Variants of a minibinder against a DUF4334 domain-containing protein

The target was a DUF4334 domain-containing protein from Myxococcota.

Target sequence: MNTKDFLSLSRSELRSLLENGHPIDPGALDDSEYRGVSLGLPAPIVAMTWLTFRKTFRRDPTTGALRGWNVRMQQAGLDGPREPMCDARGKPRCFGFYEVRDGRAYDMPVAARHGLVIDYNLAGENGRLDPIRLGRDPLVSLDEGRVDRLLGWTYLDLGLARVGTPSYFLLEREGPLSYVP

Starting binder sequence: NGSIKITSKQLLTLIIIAATAIIETIKLIEENKGKDDKKVSGLQHQLRFLIIFLHTFIEEGIKAVKEEN

Co-folded model of the target and the binder:
């Protein structure tokens, strides 16, 4: 299944891939960046926001925790240039910081506790009232024992309830980090 | 049990809150565009999440109305 094939998958098909996905060794993610492709959302929502983005993974040398952030990307389609959006000083625009945890620590509305969870509430770089802090992304590998292609999904932790969203994403490994904010 | 079933009326309230927040976030993006790139980048991220919230609450609201009727 190539990248374009993922765009046509139903939510039921994406959920099946997530639940049947494979565990990820978090050590294999350190010092890496991935092209993200938004899946499962209606085309108008994607057009108003973005199709492609970048996700990153970096071990905090002080705490040992795996952390990361998202990078805004110029929207050039799946086959166009993969260039970040940059500020006036030429630095990539980063947002949505997170810490990565073992999925077994989470009560999630999906059968993917064998993977990892991207937790936006554990990163102080996000504002205290930022709605992203409610987001949790279960993350699995599409290929056993490999980290080239990952599948993620977003649910909301509202405290007393956990609400699944339609938002899935494919991560395709691009290499070592090109920028650390 | 600590779980509370979310009613269609509660979901309608969440839809209104999300839509209001989307409108305000768009305004803030326009006001800060070209002036504070870090703030604009953060607001654009928040906008995507709010749109996802709105979509989610609408879908759950439709389901809740069907179950209540």
């Amino acid at each position: 299944m190539n990248t374009k094939d993922f765009l046509s998958l139903s939510r039921s098909e994406l959920r099946s891939l997530l639940e049947n996905g494979h565990p990820i060794d978090p050590g294999a993610l350190d010092d890496s960046e991935y092209r993200g492709v938004s899946l499962g959302l209606p085309a108008p929502i994607v057009a108003m926001t973005w199709l492609t983005f970048r996700k990153t993974f970096r071990r905090d040398p002080t705490t040992g925790a795996l952390r990361g952030w998202n990078v805004r990307m110029q929207q050039a389609g799946l086959d166009g240039p993969r260039e970040p959006m940059c500020d006036a000083r030429g630095k990539p625009r980063c947002f949505g910081f997170y810490e990565v945890r073992d999925g077994r620590a989470y009560d999630m509305p999906v059968a993917a506790r064998h993977g990892l969870v991207i937790d936006y509430n554990l990163a102080g770089e996000n504002g205290r009232l930022d709605p992203i802090r409610l987001g949790r992304d279960p993350l699995v590998s599409l290929d056993e024992g490999r980290v080239d292609r990952l599948l993620g999904w977003t649910y909301l932790d509202l405290g007393l309830a956990r609400v699944g969203t339609p938002s899935y994403f494919l991560l395709e490994r691009e290499g070592p980090l090109s920028y650390v904010p | 049990n600590g779980s509370i079933k979310i009613t269609s009326k509660q979901l309608l309230t969440l839809i209104i809150i999300a839509a209001t927040a989307i409108i305000e976030t768009i305004k803030l993006i326009e006001e800060n565009k070209g002036k504070d790139d870090k703030k604009v980048s953060g607001l654009q991220h928040q906008l995507r999440f709010l749109i996802i919230f709105l979509h989610t609450f609408i879908e759950e609201g439709i389901k809740a109305v069907k179950e209540e009727n």

All structures and effects on binding were predicted by computer, and none was measured.

The first variant combined F49→R and E59→A in the binder's second helix, and its predicted binding was worse than that of the starting design. F49 had rested against target I132, and E59 had formed a salt bridge with target R11. The variant could not be placed reliably on the target, so its contacts were unknown. A charge beside a hydrophobic residue may have been costly, but the two changes were not separated. The start remained the current lead.

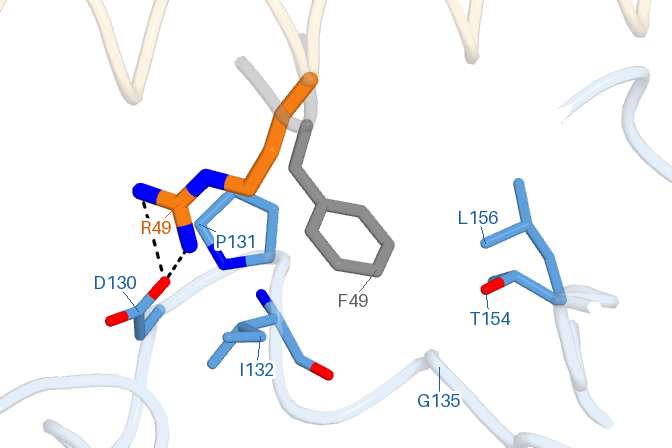
F49→R near target P131, I132 and L156, with the old side chain in gray, the new one in orange and target residues in blue. In every panel, a dashed line is a polar contact in that particular model; the discussion ignores those that don't recur across predictions.

For S41→F, in the second helix, the predicted verdict was an improved binder. The small serine had only grazed target R72, R93, C94 and F95, whereas phenylalanine packed against all four. The ring probably filled space beside the target's aromatic ring and long arginine side chains. Although binder H55 lost its hydrogen bond to target R11, this variant became the current lead.

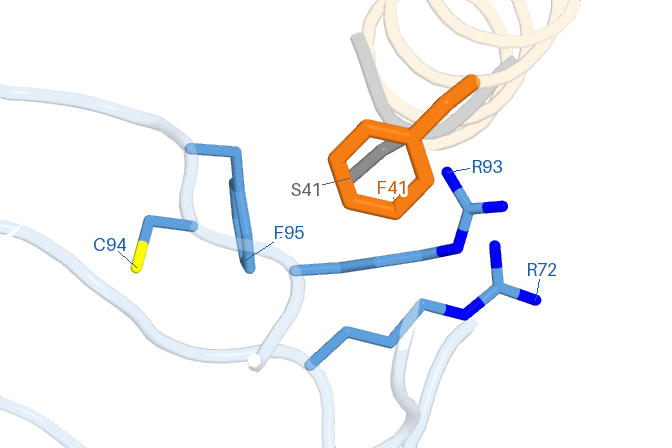
S41→F beside target R72, R93, C94 and F95.

The computed effect of D37→A with E59→Q on binding was strongly unfavorable. These acidic residues, near opposite ends of the second helix, had formed salt bridges with target R93 and R11, respectively. No dependable binding arrangement emerged for the variant. Removing both charges at once may have left the helix poorly anchored, and neither change was kept.

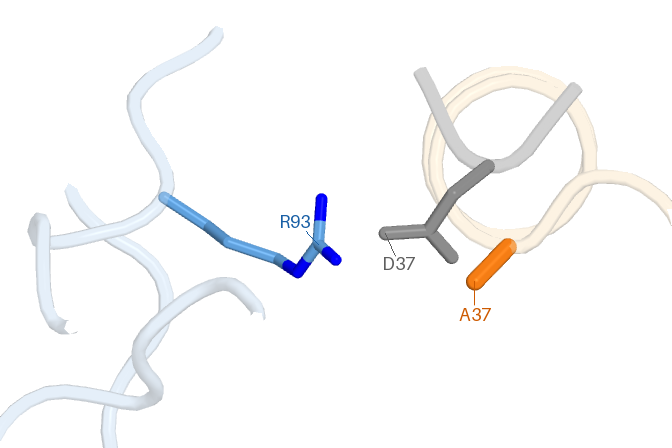
D37→A beside target R93.

With Q46→K, the binder was predicted to hold the target less firmly. Both side chains lay against target D130 and P131, so the contacts did not explain the loss. Lysine might have been expected to pair with the aspartate, but no salt bridge appeared. The current lead kept its glutamine.

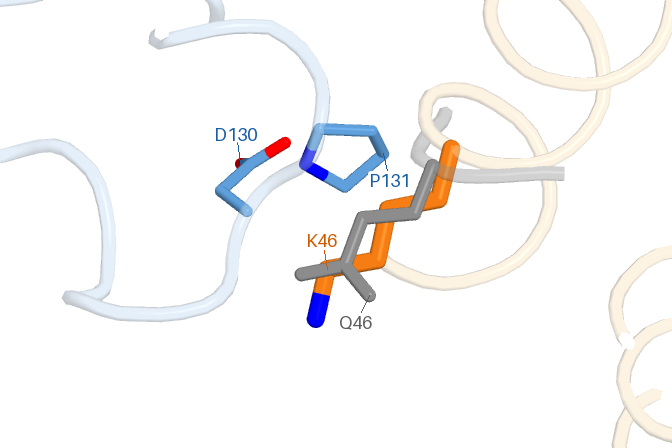
Q46→K beside target D130 and P131.

Introducing E59→F left the binder's predicted affinity about the same. The salt bridge to target R11 disappeared, and phenylalanine found no lasting partner. The binder shifted, bringing its I26 and Q44 to target M48 and its F41 to target M85, while losing contacts that included the bridge from its D37 to target R93. The gains may have offset the losses. The change was not carried forward.

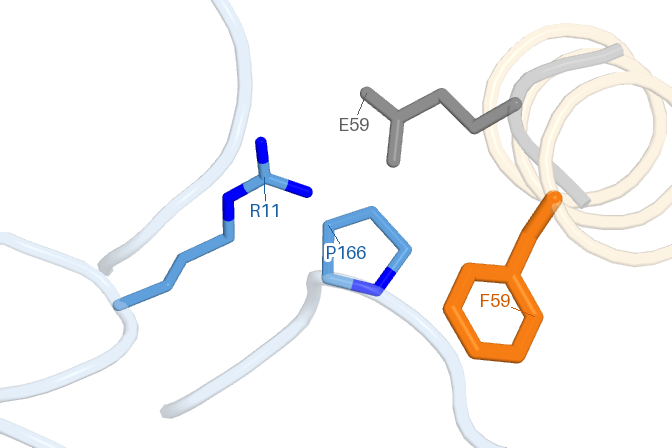
E59→F near target R11 and P166.

H55→L, in the second helix, left the modelled interaction about as strong as before. Histidine had touched target P42, I45 and P166, while leucine reached only P42. Binder H45, I52 and T56 gained packing against target I132, S167 and V163, respectively, and binder D37 lost its salt bridge. Contact seemed to have been redistributed without net benefit, and the current lead stood.

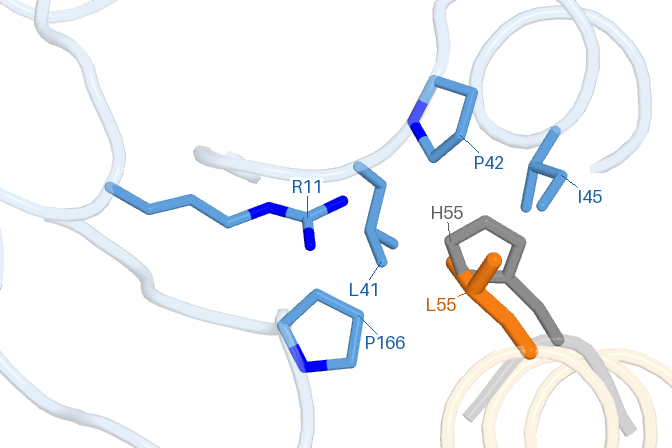
H55→L among target R11, L41, P42, I45 and P166.

After S3→M and T56→N, predicted binding was on par with that of the current lead. In the binder's N-terminal loop, serine had brushed target L160, A161 and R162, and methionine made no stable contact. In the second helix, asparagine traded threonine's packing against target T165 for contact with V163 and a hydrogen bond to the G164 backbone. The binder also shifted, gaining contacts at target M48 and T49 and losing others at R93 and A161. Neither change was retained.

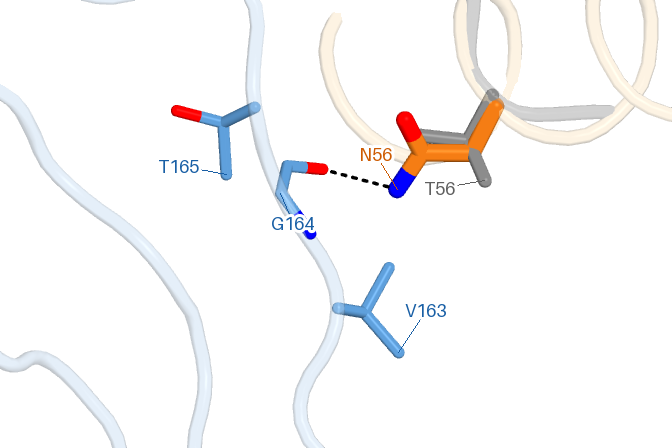
T56→N near target V163, G164 and T165, with the old binder overlaid on the new pose.

The variant carrying F57→N and E59→V was predicted to be an impaired binder. F57 had leaned on target L156 and E59 had paired with target R11, but neither replacement engaged the target consistently, and the binder moved. Since the same salt bridge had been lost without penalty in E59→F, the missing hydrophobic ring at 57 was the likelier cause, though it was not tested alone. Both changes were dropped.

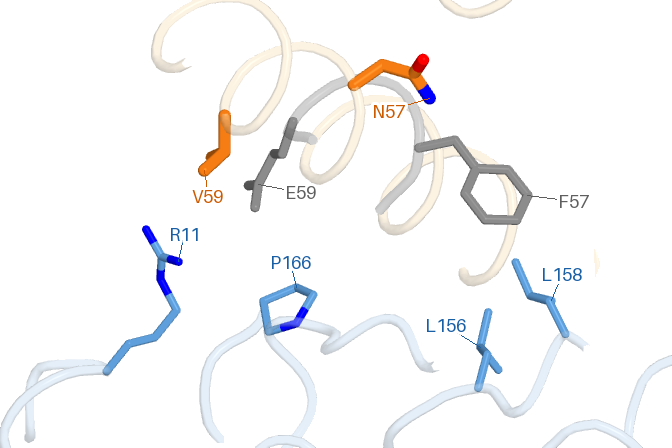
F57→N and E59→V with target R11, L156, L158 and P166.

Together, D37→W and Q44→Y had a strongly unfavorable effect on predicted binding. D37 had bridged to target R93, while Q44 had made only glancing contact with target R72. The variant had no trustworthy pose from which to read new contacts. Two bulky aromatics may have crowded this end of the second helix, in addition to removing a charge. The current lead was unchanged.

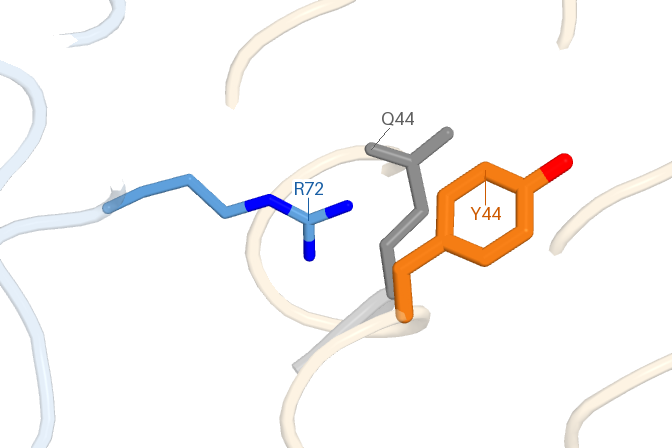
Q44→Y beside target R72.

With I6→L, in the N-terminal loop, the binder was predicted to hold the target far more firmly. Both residues packed against target A161, and the one new contact was a hydrogen bond from binder S3 to the backbone of target R162. Leucine branches farther from the backbone than isoleucine, which may have let the loop settle more closely, though the contacts hardly accounted for so large a gain. This variant became the current lead.

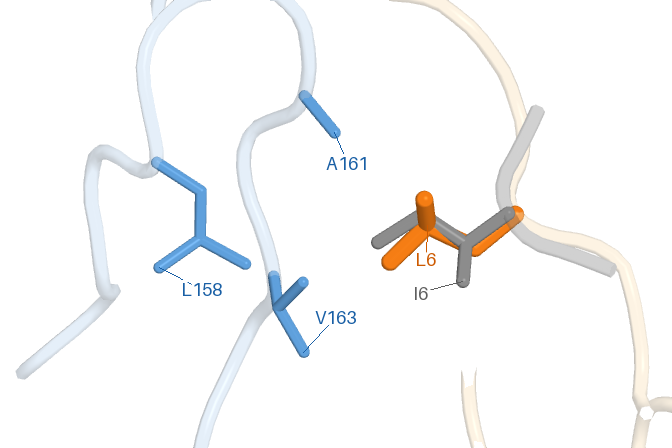
I6→L near target L158, A161 and V163.

Introducing G42→I and H45→E into the second helix increased predicted affinity. Glycine had made no lasting contact, and isoleucine only skimmed target R93. Histidine had packed against target F95; glutamate kept that contact, added W50 and R72, and formed salt bridges with R72 and R93. Nearby, binder F41 and F49 lost contact with target F95, while F41 gained target M85 and D87. An acid beside two arginines was a plausible source of the gain, although the changes were not tested separately. Both entered the current lead.

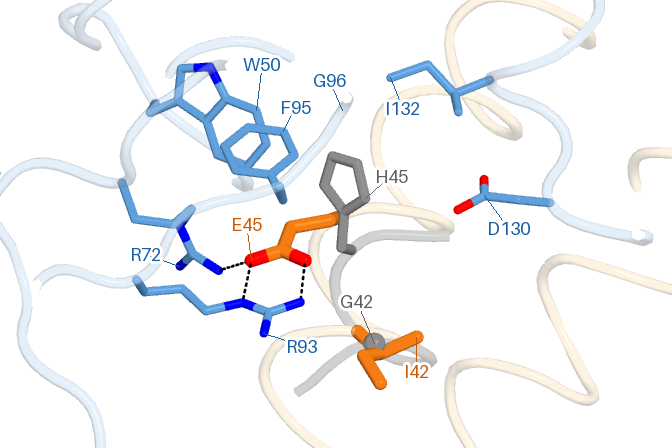
H45→E and G42→I near target W50, R72, R93 and F95.

The pair L11→Y and H55→Y strengthened the modelled interaction. In the first helix, L11 had had no steady partner, whereas Y11 reached target V163. Y55 kept histidine's contacts with target P42, I45 and P166, added L41, and hydrogen-bonded to R11, a combination suited to a ring tipped with a hydroxyl. Binder L14 also met target L158, and binder Q46 gained a hydrogen bond to target D130. Either tyrosine could have contributed, and both were carried forward.

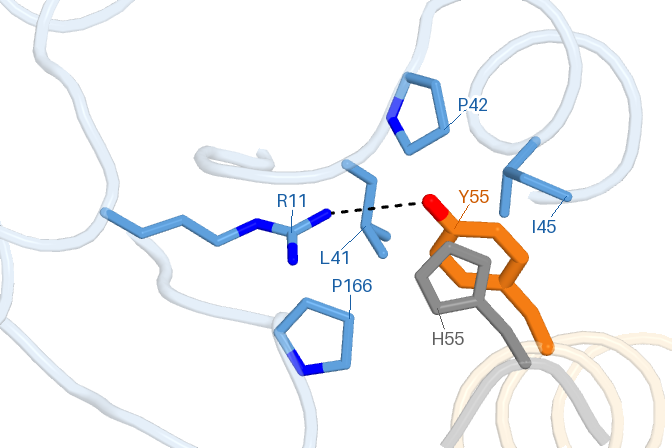
H55→Y among target R11, L41, P42, I45 and P166.

Predicted binding after F41→D and F53→V roughly matched that of the current lead. Aspartate gave up the ring's contacts with target R72, M85, C94 and F95, but stayed against R93 and formed a salt bridge with it. Valine retained target L156 and lost P131 and L134. The new charge pair, along with added packing by binder E45, F49 and I52, may have compensated for the smaller side chains. The current lead kept both phenylalanines.

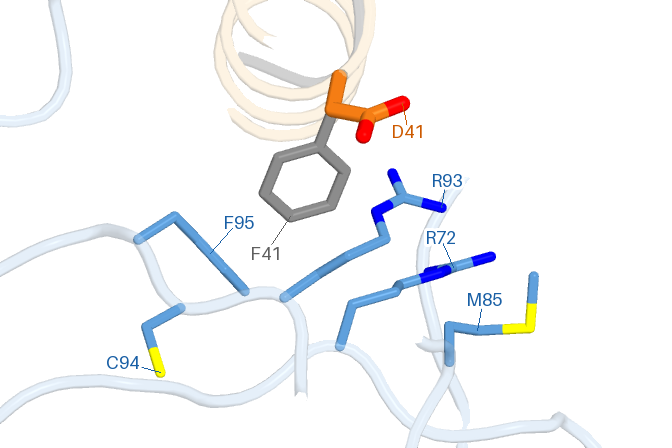
F41→D among target R72, M85, R93, C94 and F95.

For Y11→K with Q46→V, the computed verdict was a severely impaired binder. Lysine did not maintain tyrosine's contact with target V163, and valine lost glutamine's hydrogen bond to target D130 and its packing against D130 and P131. Binder I4 and L14 also lost their links to target L160 and L158, respectively. Disrupting two parts of the interface at once probably explained the size of the drop. Neither change was kept.

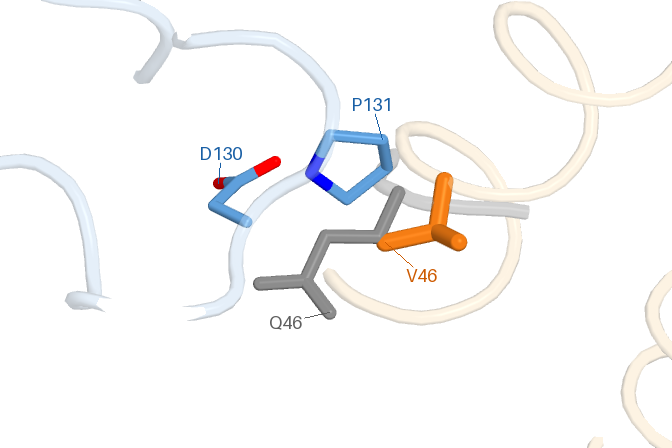
Q46→V beside target D130 and P131.

The predicted effect of I4→K with L28→K on binding was essentially null. Loop residue I4 had packed against target L160 and shared a backbone hydrogen bond with it, and lysine preserved neither. Binder S3 also lost its bond to target R162. Position 28, in the first helix, made no sustained contact before or after. The contacts did not explain why these losses were tolerated, and the current lead stood.

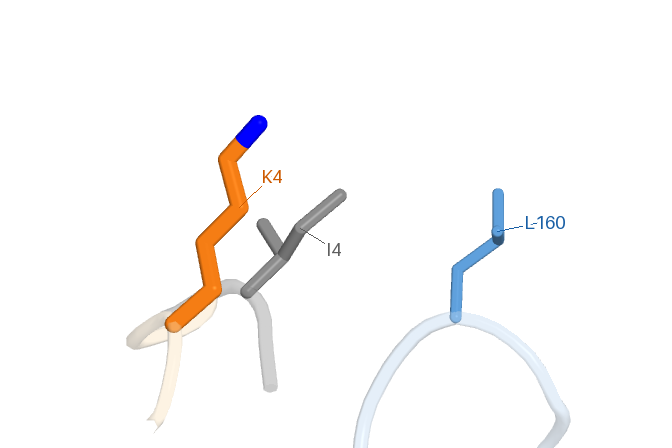
I4→K beside target L160.

The best design overall carried I6→L, L11→Y, S41→F, G42→I, H45→E and H55→Y. It was predicted to bind far better than the start, and its interface was modelled with confidence.

Final binder sequence: NGSIKLTSKQYLTLIIIAATAIIETIKLIEENKGKDDKKVFILQEQLRFLIIFLYTFIEEGIKAVKEEN

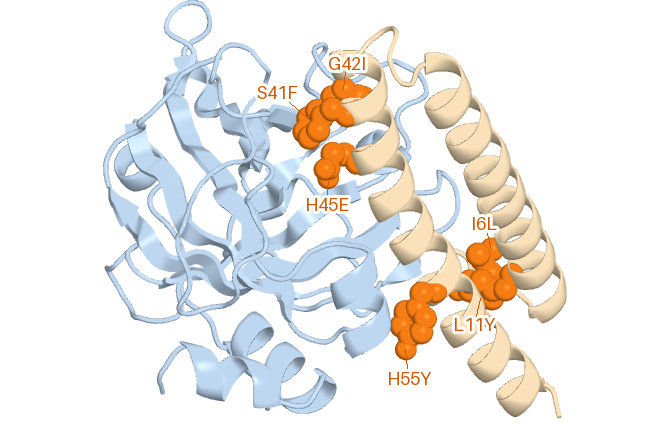
The whole final complex, with the target in pale blue, the binder in pale orange and side chains that differ from the start as orange spheres.

The predictions favored a binder whose second helix laid hydrophobic side chains across the target, with acids positioned near its arginines. Binder F49, L50, F53 and F57 covered the patch formed by target P131, I132, L134 and L156, while binder I51 and I52 met target L41, M48 and T49. Near target R72, R93 and F95, phenylalanine was preferred to serine at binder position 41, although aspartate was tolerated alongside F53→V. Glutamate at 45, introduced with isoleucine at 42, was favored too, and paired with target R72 in the final design. Glutamine at 46 suited target D130 and P131.

The predictions also favored contact with the target's stretch from L158 to V163. Leucine at binder position 6, against target A161, gave the largest gain of any single change. Tyrosines at binder positions 11 and 55 helped as a pair, one against target V163 and the other between target R11 and the hydrophobic patch around P42.

The changes to avoid were lysine at 46 and the combinations that replaced binder D37, F49 or F57, or Y11 and Q46 together. Individual polar contacts were a weaker guide: the salt bridges of binder D37 and E59 and the hydrogen bonds of binder S3 and I4 each vanished in at least one variant with little predicted cost.